The target is superoxide dismutase from a Deltaproteobacteria bacterium.

Target sequence: MPLSFNPAKLPGLSEKLLTSHHQNNYGGAVKNLNAVELELDKVTKDTPGFQVGALRERELTYANSVYLHEAYFENLGGNGKASGEFAKALDKQFGSAARWEELVRATAMSLGGGSGWVVIALSARSNDLRIVGTGGHSQALAAGAPIFVLDMFEHAYAIDYGSAHAKYIDAFFANLNWSALDKRWQAARAKR

Starting minibinder: MSSPADVIYEDQLKKLGPEAQEEFRRIFPFLKDYFEERGMSPQEIFIELRQIVKYLKKKYGLR

Structure prediction before any mutation:
């Protein structure tokens, strides 16, 4: 999928960073997903169990990478000013914008240097919003519909920020597209 | 940039005919990434790649 915004025009996130992130990391995940799925189509009862397991684990990793990167890029390209029903739902559930942002930032900083996602998902099981930190692409809240997706893998920020994670997170928040977030929120709610 | 997985892979690849080699080349990058994510030892990697080579020989014969 193409970017929904002009990558030259996001304050604090350079065109070089956004283009490399989209073309190389996201584009690579799409290519690898397609390739691993072709190999899975060839599996039979005789295919070694280890080979099947490896292909399925890679499929899960690449599929989640594709989906989460698409959501991440859709989260970007806005003015960062909270509005809409999703913003209200976050404030109601967590008490305030300051509080849920604090929790997201603390979760992001807990992931260590170079891997993971911070996701706010609607849980079908508990019918509430959950902040989820993952250490890799193969981890997810099983009944969660991702709405807010923050990429904390090193490829998301290193070109612009090196190890300055907090400044990258500031830039991400400043570019949040709350209209897109609200659209994902509405879609997730319609399914439940 | 030769890892233990790459060394074992190259040695095992030589034991296959062309059609089996083609499949092995396609799947090995996925296997390598999986070995790395699981932290597998060279001995564990050898065991699994040897089983895959056995499977490929059976599937393609000498081809």
């Amino acid at each position: 999928m193409p970017l929904s915004f002009n990558p030259a025009k996001l304050p604090g996130l350079s065109e070089k960073l956004l283009t490399s992130h989209h073309q190389n990391n996201y584009g690579g995940a799409v290519k690898n997903l397609n390739a691993v799925e072709l190999e899975l189509d060839k599996v039979t009862k005789d295919t070694p169990g280890f080979q099947v397991g490896a292909l399925r684990e890679r499929e899960l990793t690449y599929a989640n990478s594709v989906y989460l990167h698409e959501a991440y890029f859709e989260n970007l390209g806005g003015n960062g000013k909270a509005s809409g029903e999703f913003a209200k739902a976050l404030d109601k559930q967590f008490g305030s914008a300051a509080r849920w942002e604090e929790l997201v930032r603390a979760t992001a900083m807990s992931l260590g240097g170079g891997s993971g996602w911070v996701v706010i998902a609607l849980s079908a099981r508990s019918n509430d919003l959950r902040i989820v930190g993952t250490g890799g692409h193969s981890q997810a809240l099983a009944a969660g519909a991702p709405i807010f997706v923050l990429d904390m893998f090193e490829h998301a920020y290193a070109i612009d920020y090196g190890s300055a994670h907090a400044k990258y997170i500031d830039a991400f928040f400043a570019n949040l597209n709350w209209s897109a977030l609200d659209k994902r929120w509405q879609a997730a709610r319609a399914k439940r | 940039m030769s890892s233990p997985a790459d060394v074992i892979y190259e040695d095992q690849l030589k034991k296959l005919g062309p059609e089996a080699q083609e499949e092995f080349r396609r799947i090995f990058p996925f296997l390598k990434d999986y070995f790395e994510e699981r932290g597998m030892s060279p001995q564990e990697i050898f065991i699994e790649l040897r089983q895959i080579v056995k499977y490929l020989k059976k599937k393609y014969g000498l081809r």

All structures and binding effects here are computed, not measured.

## Variant 1

How is predicted binding affected by changing arginine 26 to asparagine, leucine 31 to lysine and tyrosine 55 to methionine?

Result: Very negatively. No reliable bound structure emerges. In the parent sequence, Arg26 forms a salt bridge with target Glu39, Leu31 rests against target Phe50, and Tyr55 covers the target's Asp46–Pro48 loop. Losing a charge pair and a ring while putting charge beside Phe50 could all contribute.

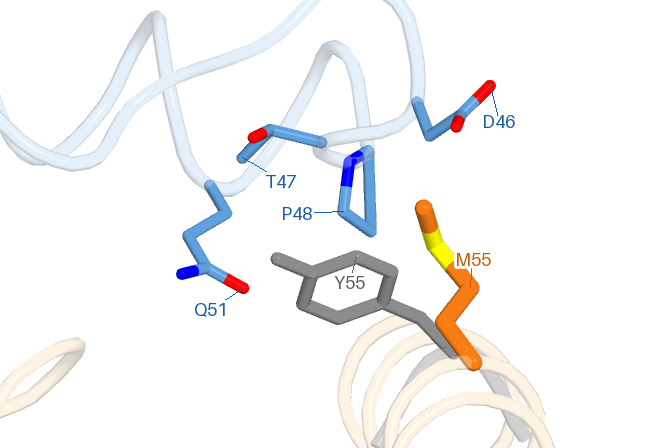
Tyrosine 55 to methionine, overlaid on the parent pose near target Asp46, Thr47 and Pro48, with the old side chain gray, the new orange and the target's residues blue. Each close-up shows one of several predicted models, with close polar atoms joined by dashes; the text follows the consensus of the predictions, so the two can differ.

## Variant 2

Relative to the parent sequence, would glutamate 23 to methionine with phenylalanine 30 to arginine be expected to raise or lower binding?

Result: Lower it sharply, most likely. The model finds no convincing placement. Removing Glu23 should ease repulsion from target Glu39, but Phe30 nestles among target Ala35, Val36, Leu55, Arg58 and Tyr62. This largely nonpolar patch, with its one positive charge, probably suits arginine poorly.

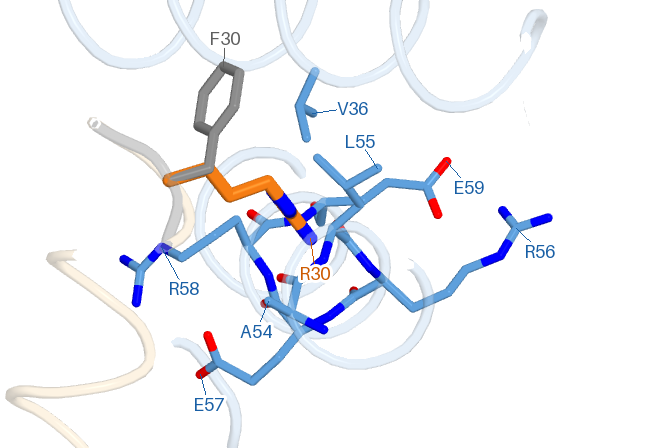
Phenylalanine 30 to arginine, overlaid on the parent pose near target Val36, Leu55 and Arg58.

## Variant 3

What's the likely effect of glutamate 37 to glutamine with arginine 38 to phenylalanine?

Result: Likely no real change in binding. Glu37 pairs with target Arg58 but lies near the like-charged target Glu57; glutamine hydrogen-bonds to both. Phe38 leans on Glu57, where Arg38 only grazed target Phe50, while binder Leu31 loses Phe50. These trades may cancel, and the parent sequence stays.

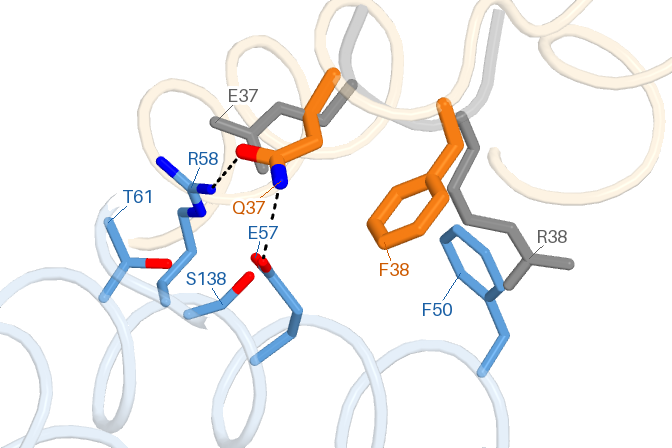
Glutamate 37 to glutamine and arginine 38 to phenylalanine, with target Phe50, Glu57 and Arg58.

## Variant 4

Is predicted binding enhanced by glutamate 48 to glutamine with isoleucine 52 to threonine?

Result: Yes, enhanced, and this becomes the parent sequence. Gln48 keeps the contact with target Phe50 without a charge. Thr52 hydrogen-bonds to target Gln51, which isoleucine merely pressed against, so a hydroxyl may suit that amide better. Binder Arg38 also gains a salt bridge to target Glu57, though binder Ile27 and Met40 lose some packing.

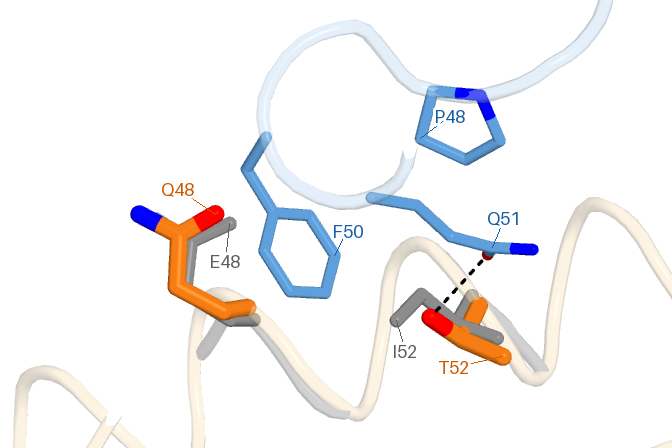
Isoleucine 52 to threonine and glutamate 48 to glutamine, with target Pro48, Phe50 and Gln51.

## Variant 5

Does glutamate 37 to leucine with glutamine 48 to arginine improve complementarity at the interface?

Result: Yes, predicted binding improves, and both substitutions carry forward. Leu37 lies against target Glu57, giving up both the repulsion there and the salt bridge to target Arg58. Arg48 still contacts target Phe50, and arginine can interact favorably with aromatic rings. Either could outweigh the loss of binder Arg38's salt bridge.

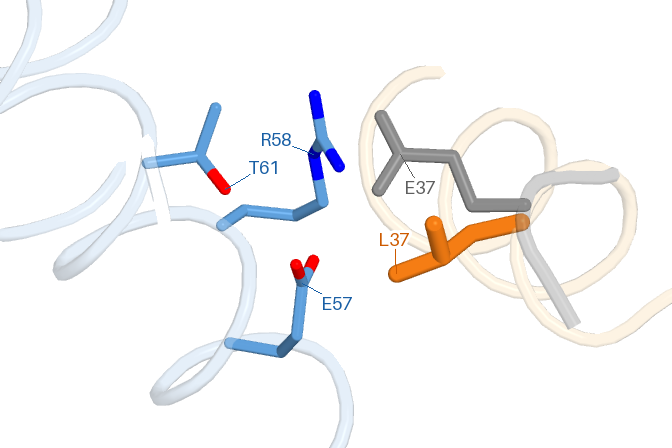
Glutamate 37 to leucine, with target Glu57 and Arg58.

## Variant 6

How is modelled binding affected by isoleucine 27 to asparagine, leucine 31 to phenylalanine and arginine 48 to threonine?

Result: Strongly for the worse. Asn27 adds a hydrogen bond to target Glu39, Phe31 extends leucine's contacts to target Ala54, and Thr48 still touches target Phe50. However, binder Thr52 loses its bond to target Gln51, and binder Gln51 leaves Phe50. The new contacts may come at the expense of the neighboring helix's fit.

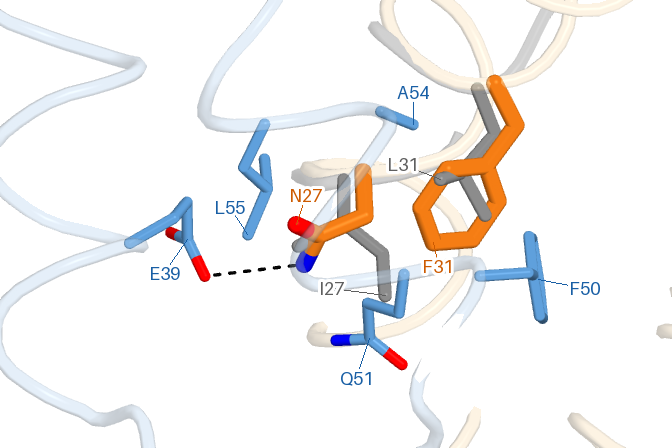
Leucine 31 to phenylalanine and isoleucine 27 to asparagine, with target Glu39, Phe50, Gln51 and Ala54.

## Variant 7

Would phenylalanine 35 to tyrosine, arginine 48 to isoleucine and tyrosine 55 to tryptophan be expected to raise or lower binding?

Result: Lower it greatly, most likely. Tyr35 and Ile48 both remain against target Phe50. Trp55 hydrogen-bonds to the backbone of target Asp46 and reaches target Gln51, but binder Thr52 again loses its bond to that glutamine. The larger ring may crowd the site, though no substitution is isolated.

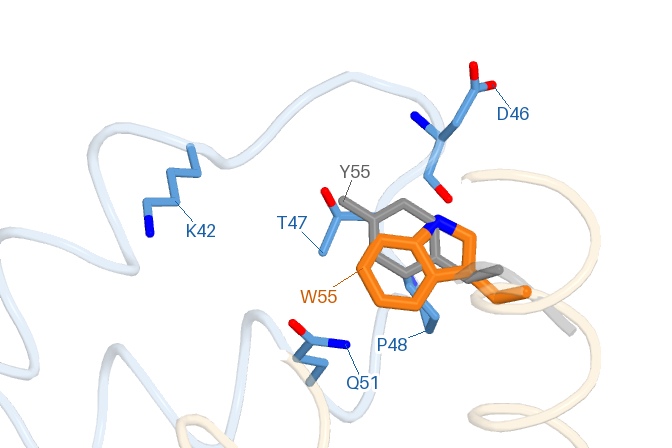
Tyrosine 55 to tryptophan, with target Asp46, Thr47, Pro48 and Gln51.

## Variant 8

What's the likely effect of phenylalanine 30 to aspartate with glutamine 51 to tryptophan?

Result: Likely a large loss in binding, with no dependable pose. Aspartate is too short and polar to replace Phe30's packing, even with target Arg58 nearby. Tryptophan may also be too bulky where binder Gln51 meets target Phe50.

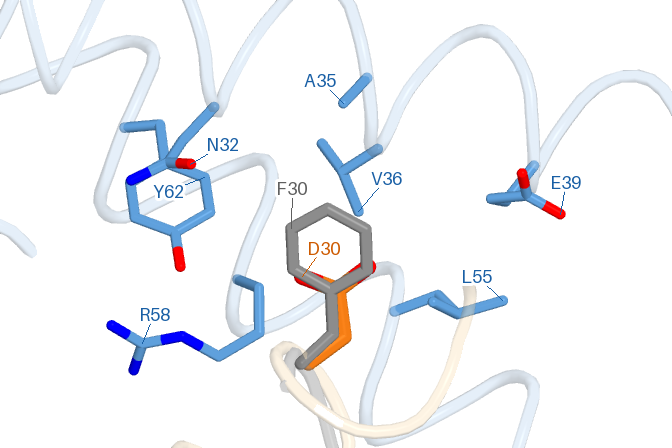
Phenylalanine 30 to aspartate, overlaid on the parent pose near target Val36, Leu55, Arg58 and Tyr62.

## Variant 9

Is predicted binding enhanced by aspartate 33 to glutamate, leucine 37 to glutamate and lysine 59 to arginine?

Result: Yes, enhanced, and all three enter the parent sequence. Glu33 stays against target Arg58 but drops aspartate's hydrogen bond to target Tyr62. Glu37 restores its salt bridge to Arg58, and binder Arg38 again pairs with target Glu57. Arg59 hydrogen-bonds to the backbone of target Lys42, where lysine had no lasting contact. The gain may reflect these added polar links together.

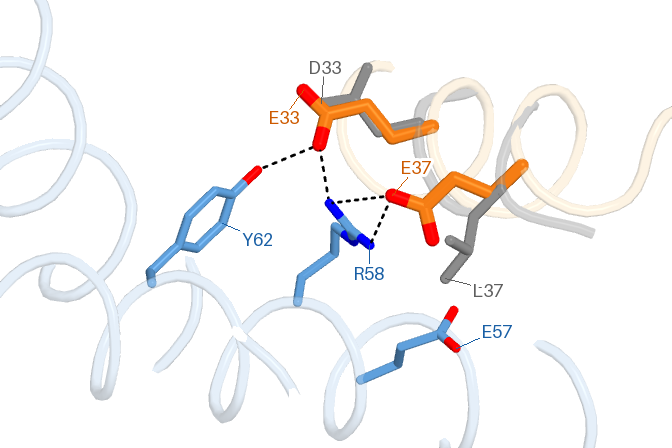
Aspartate 33 to glutamate and leucine 37 to glutamate, with target Glu57, Arg58 and Tyr62.

## Variant 10

Does glutamine 51 to valine with tyrosine 55 to threonine improve complementarity?

Result: No, predicted binding worsens considerably. Both shorter side chains keep only target Pro48. Position 51 loses target Phe50, while position 55 loses target Asp46 and Thr47, including a hydrogen bond to the latter. They probably lack the reach to cover this loop.

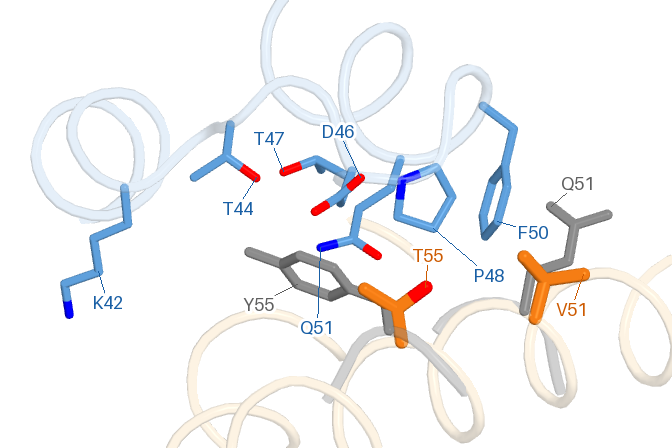
Tyrosine 55 to threonine and glutamine 51 to valine, with target Asp46, Thr47, Pro48 and Phe50.

## Variant 11

How is predicted binding affected by glutamate 33 to aspartate with arginine 48 to alanine?

Result: Very negatively. Asp33 gains a salt bridge to target Arg58 and Ala48 still touches target Phe50, so the contacts do not explain the drop. Alanine may simply cover too little of the ring.

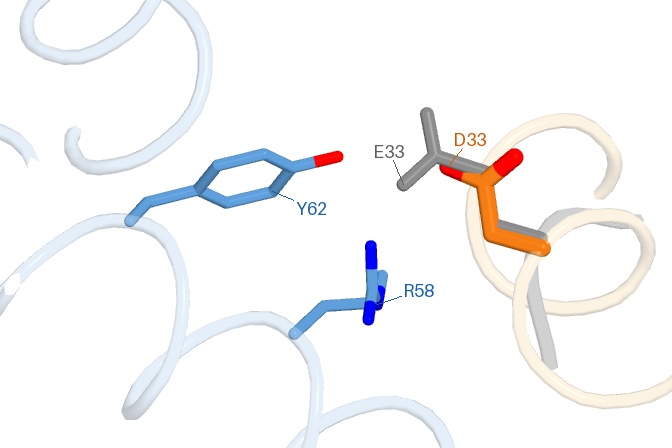
Glutamate 33 to aspartate, with target Arg58 and Tyr62.

## Variant 12

Would phenylalanine 35 to valine with tyrosine 55 to threonine be expected to raise or lower binding?

Result: Lower it substantially, most likely. Val35 hardly reaches target Phe50, and Thr55 again retains only target Pro48. Binder Lys58 loses its salt bridge to target Asp46, and Arg59 its backbone bond, suggesting that the rings help seat the end of this helix.

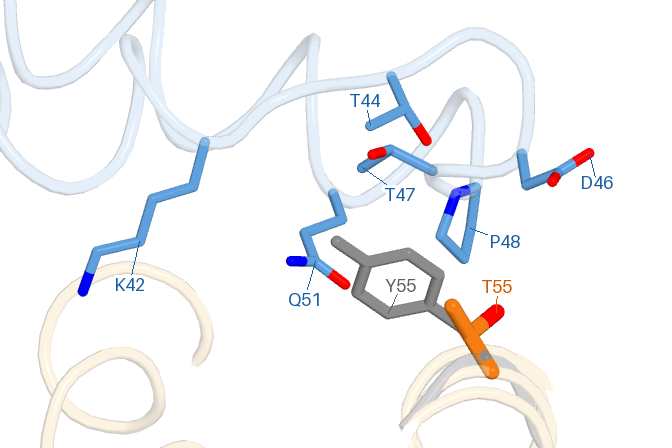
Tyrosine 55 to threonine, with target Lys42, Asp46, Thr47 and Pro48.

## Variant 13

What's the likely effect of phenylalanine 30 to isoleucine with leucine 31 to glutamine?

Result: Likely a steep loss in binding, and the placement is uncertain. Isoleucine is nonpolar but lacks Phe30's broad face, while glutamine puts a polar group where Leu31 meets target Phe50 and Gln51. Either could undermine the packing.

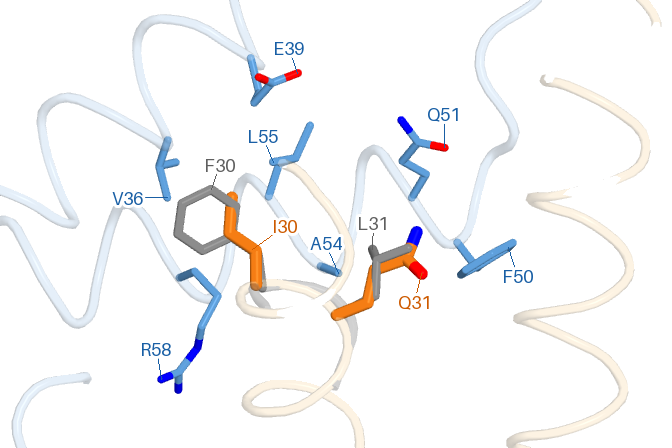
Phenylalanine 30 to isoleucine and leucine 31 to glutamine, with target Val36, Phe50, Gln51 and Leu55.

## Variant 14

Is predicted binding enhanced by lysine 58 to glutamine with arginine 59 to phenylalanine?

Result: No, greatly diminished, with no trustworthy complex. Glutamine cannot reproduce Lys58's salt bridge to target Asp46, and phenylalanine's ring cannot make Arg59's hydrogen bond to the backbone of target Lys42. These links may together anchor the helix end.

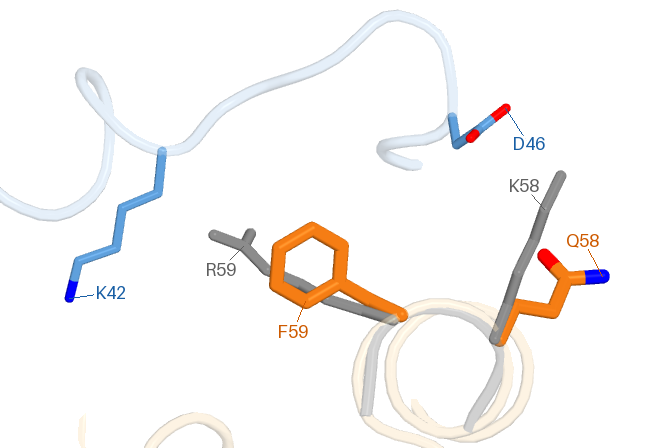
Lysine 58 to glutamine and arginine 59 to phenylalanine, overlaid on the parent pose near target Lys42 and Asp46.

## Variant 15

Do arginine 26 to glycine, isoleucine 27 to leucine and glutamate 33 to aspartate improve complementarity?

Result: No, predicted binding worsens. Leu27 adds a contact with target Leu55, and Asp33 pairs with target Arg58. Gly26, however, gives up the salt bridge to target Glu39 and may loosen the helix, plausibly outweighing those gains.

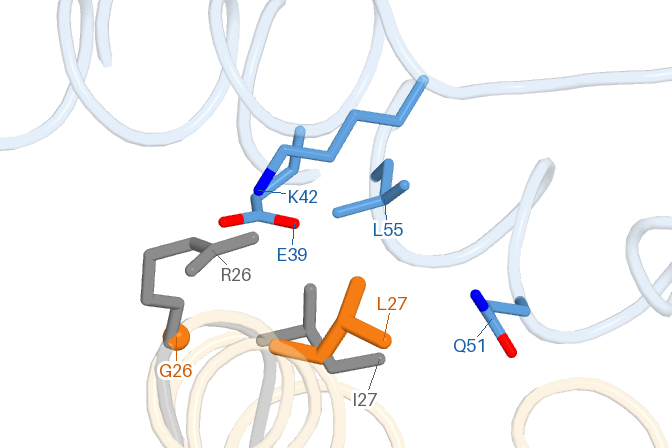
Isoleucine 27 to leucine and arginine 26 to glycine, with target Glu39, Gln51 and Leu55.

## Variant 16

How is modelled binding affected by threonine 52 to serine, tyrosine 55 to leucine and lysine 58 to proline?

Result: Severely for the worse, leaving no credible pose. Serine could in principle keep Thr52's bond to target Gln51, but leucine lacks Tyr55's ring and hydroxyl. Proline removes the charge facing target Asp46 and probably distorts the helix.

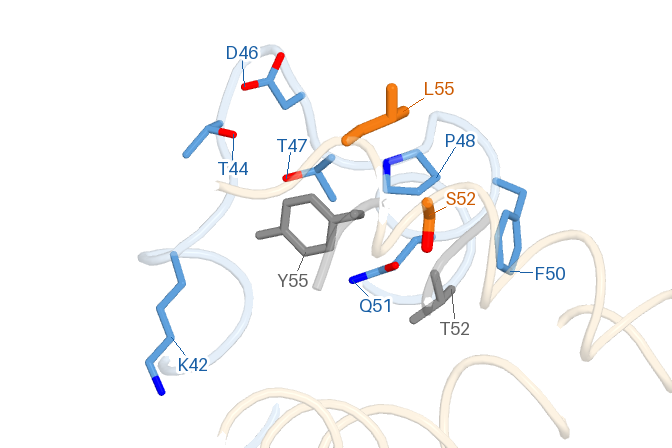
Tyrosine 55 to leucine and threonine 52 to serine, overlaid on the parent pose near target Thr47, Pro48 and Gln51.

## What the target wants

The best design is variant 9, which has a confidently modelled interface and is predicted to bind far better than the start. It differs by aspartate 33 to glutamate, glutamate 48 to arginine, isoleucine 52 to threonine and lysine 59 to arginine.

Final sequence: MSSPADVIYEDQLKKLGPEAQEEFRRIFPFLKEYFEERGMSPQEIFIRLRQTVKYLKKRYGLR

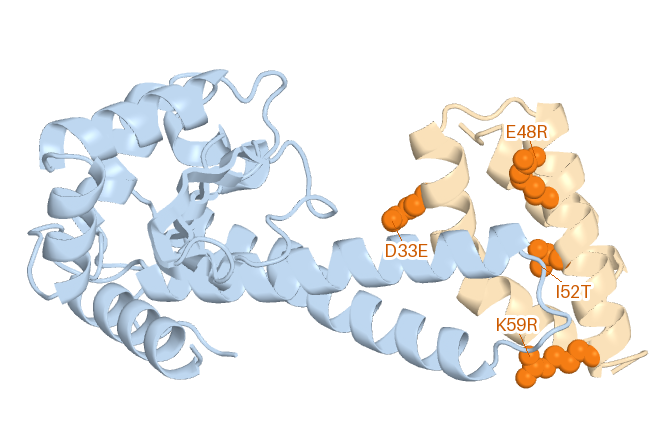
The final complex, with the target pale blue, the binder pale orange and side chains that differ from the start as orange spheres.

Substitutions always come in groups here, so single-position preferences are inferences. The predictions favor phenylalanine at binder position 30, against the target's Val36 and Leu55 patch, and tyrosine at 55, over its Asp46–Pro48 loop. Around target Phe50, they favor binder Leu31, Tyr34 and Phe35, with long polar side chains at 48 and 51.

Polar partners complete the favored interface: binder Arg26 for target Glu39, Arg38 for target Glu57, Thr52 for target Gln51, Lys58 for target Asp46, and Arg59 for the backbone of target Lys42. Glutamates at binder positions 33 and 37 face target Arg58, although 37 appears to tolerate glutamine or leucine.

The predictions disfavor replacing Phe30 or Tyr55, putting polar groups at 31, shortening the side chains around target Phe50, and placing glycine or proline in the contacting helices. An added hydrogen bond or salt bridge does not by itself ensure better predicted binding.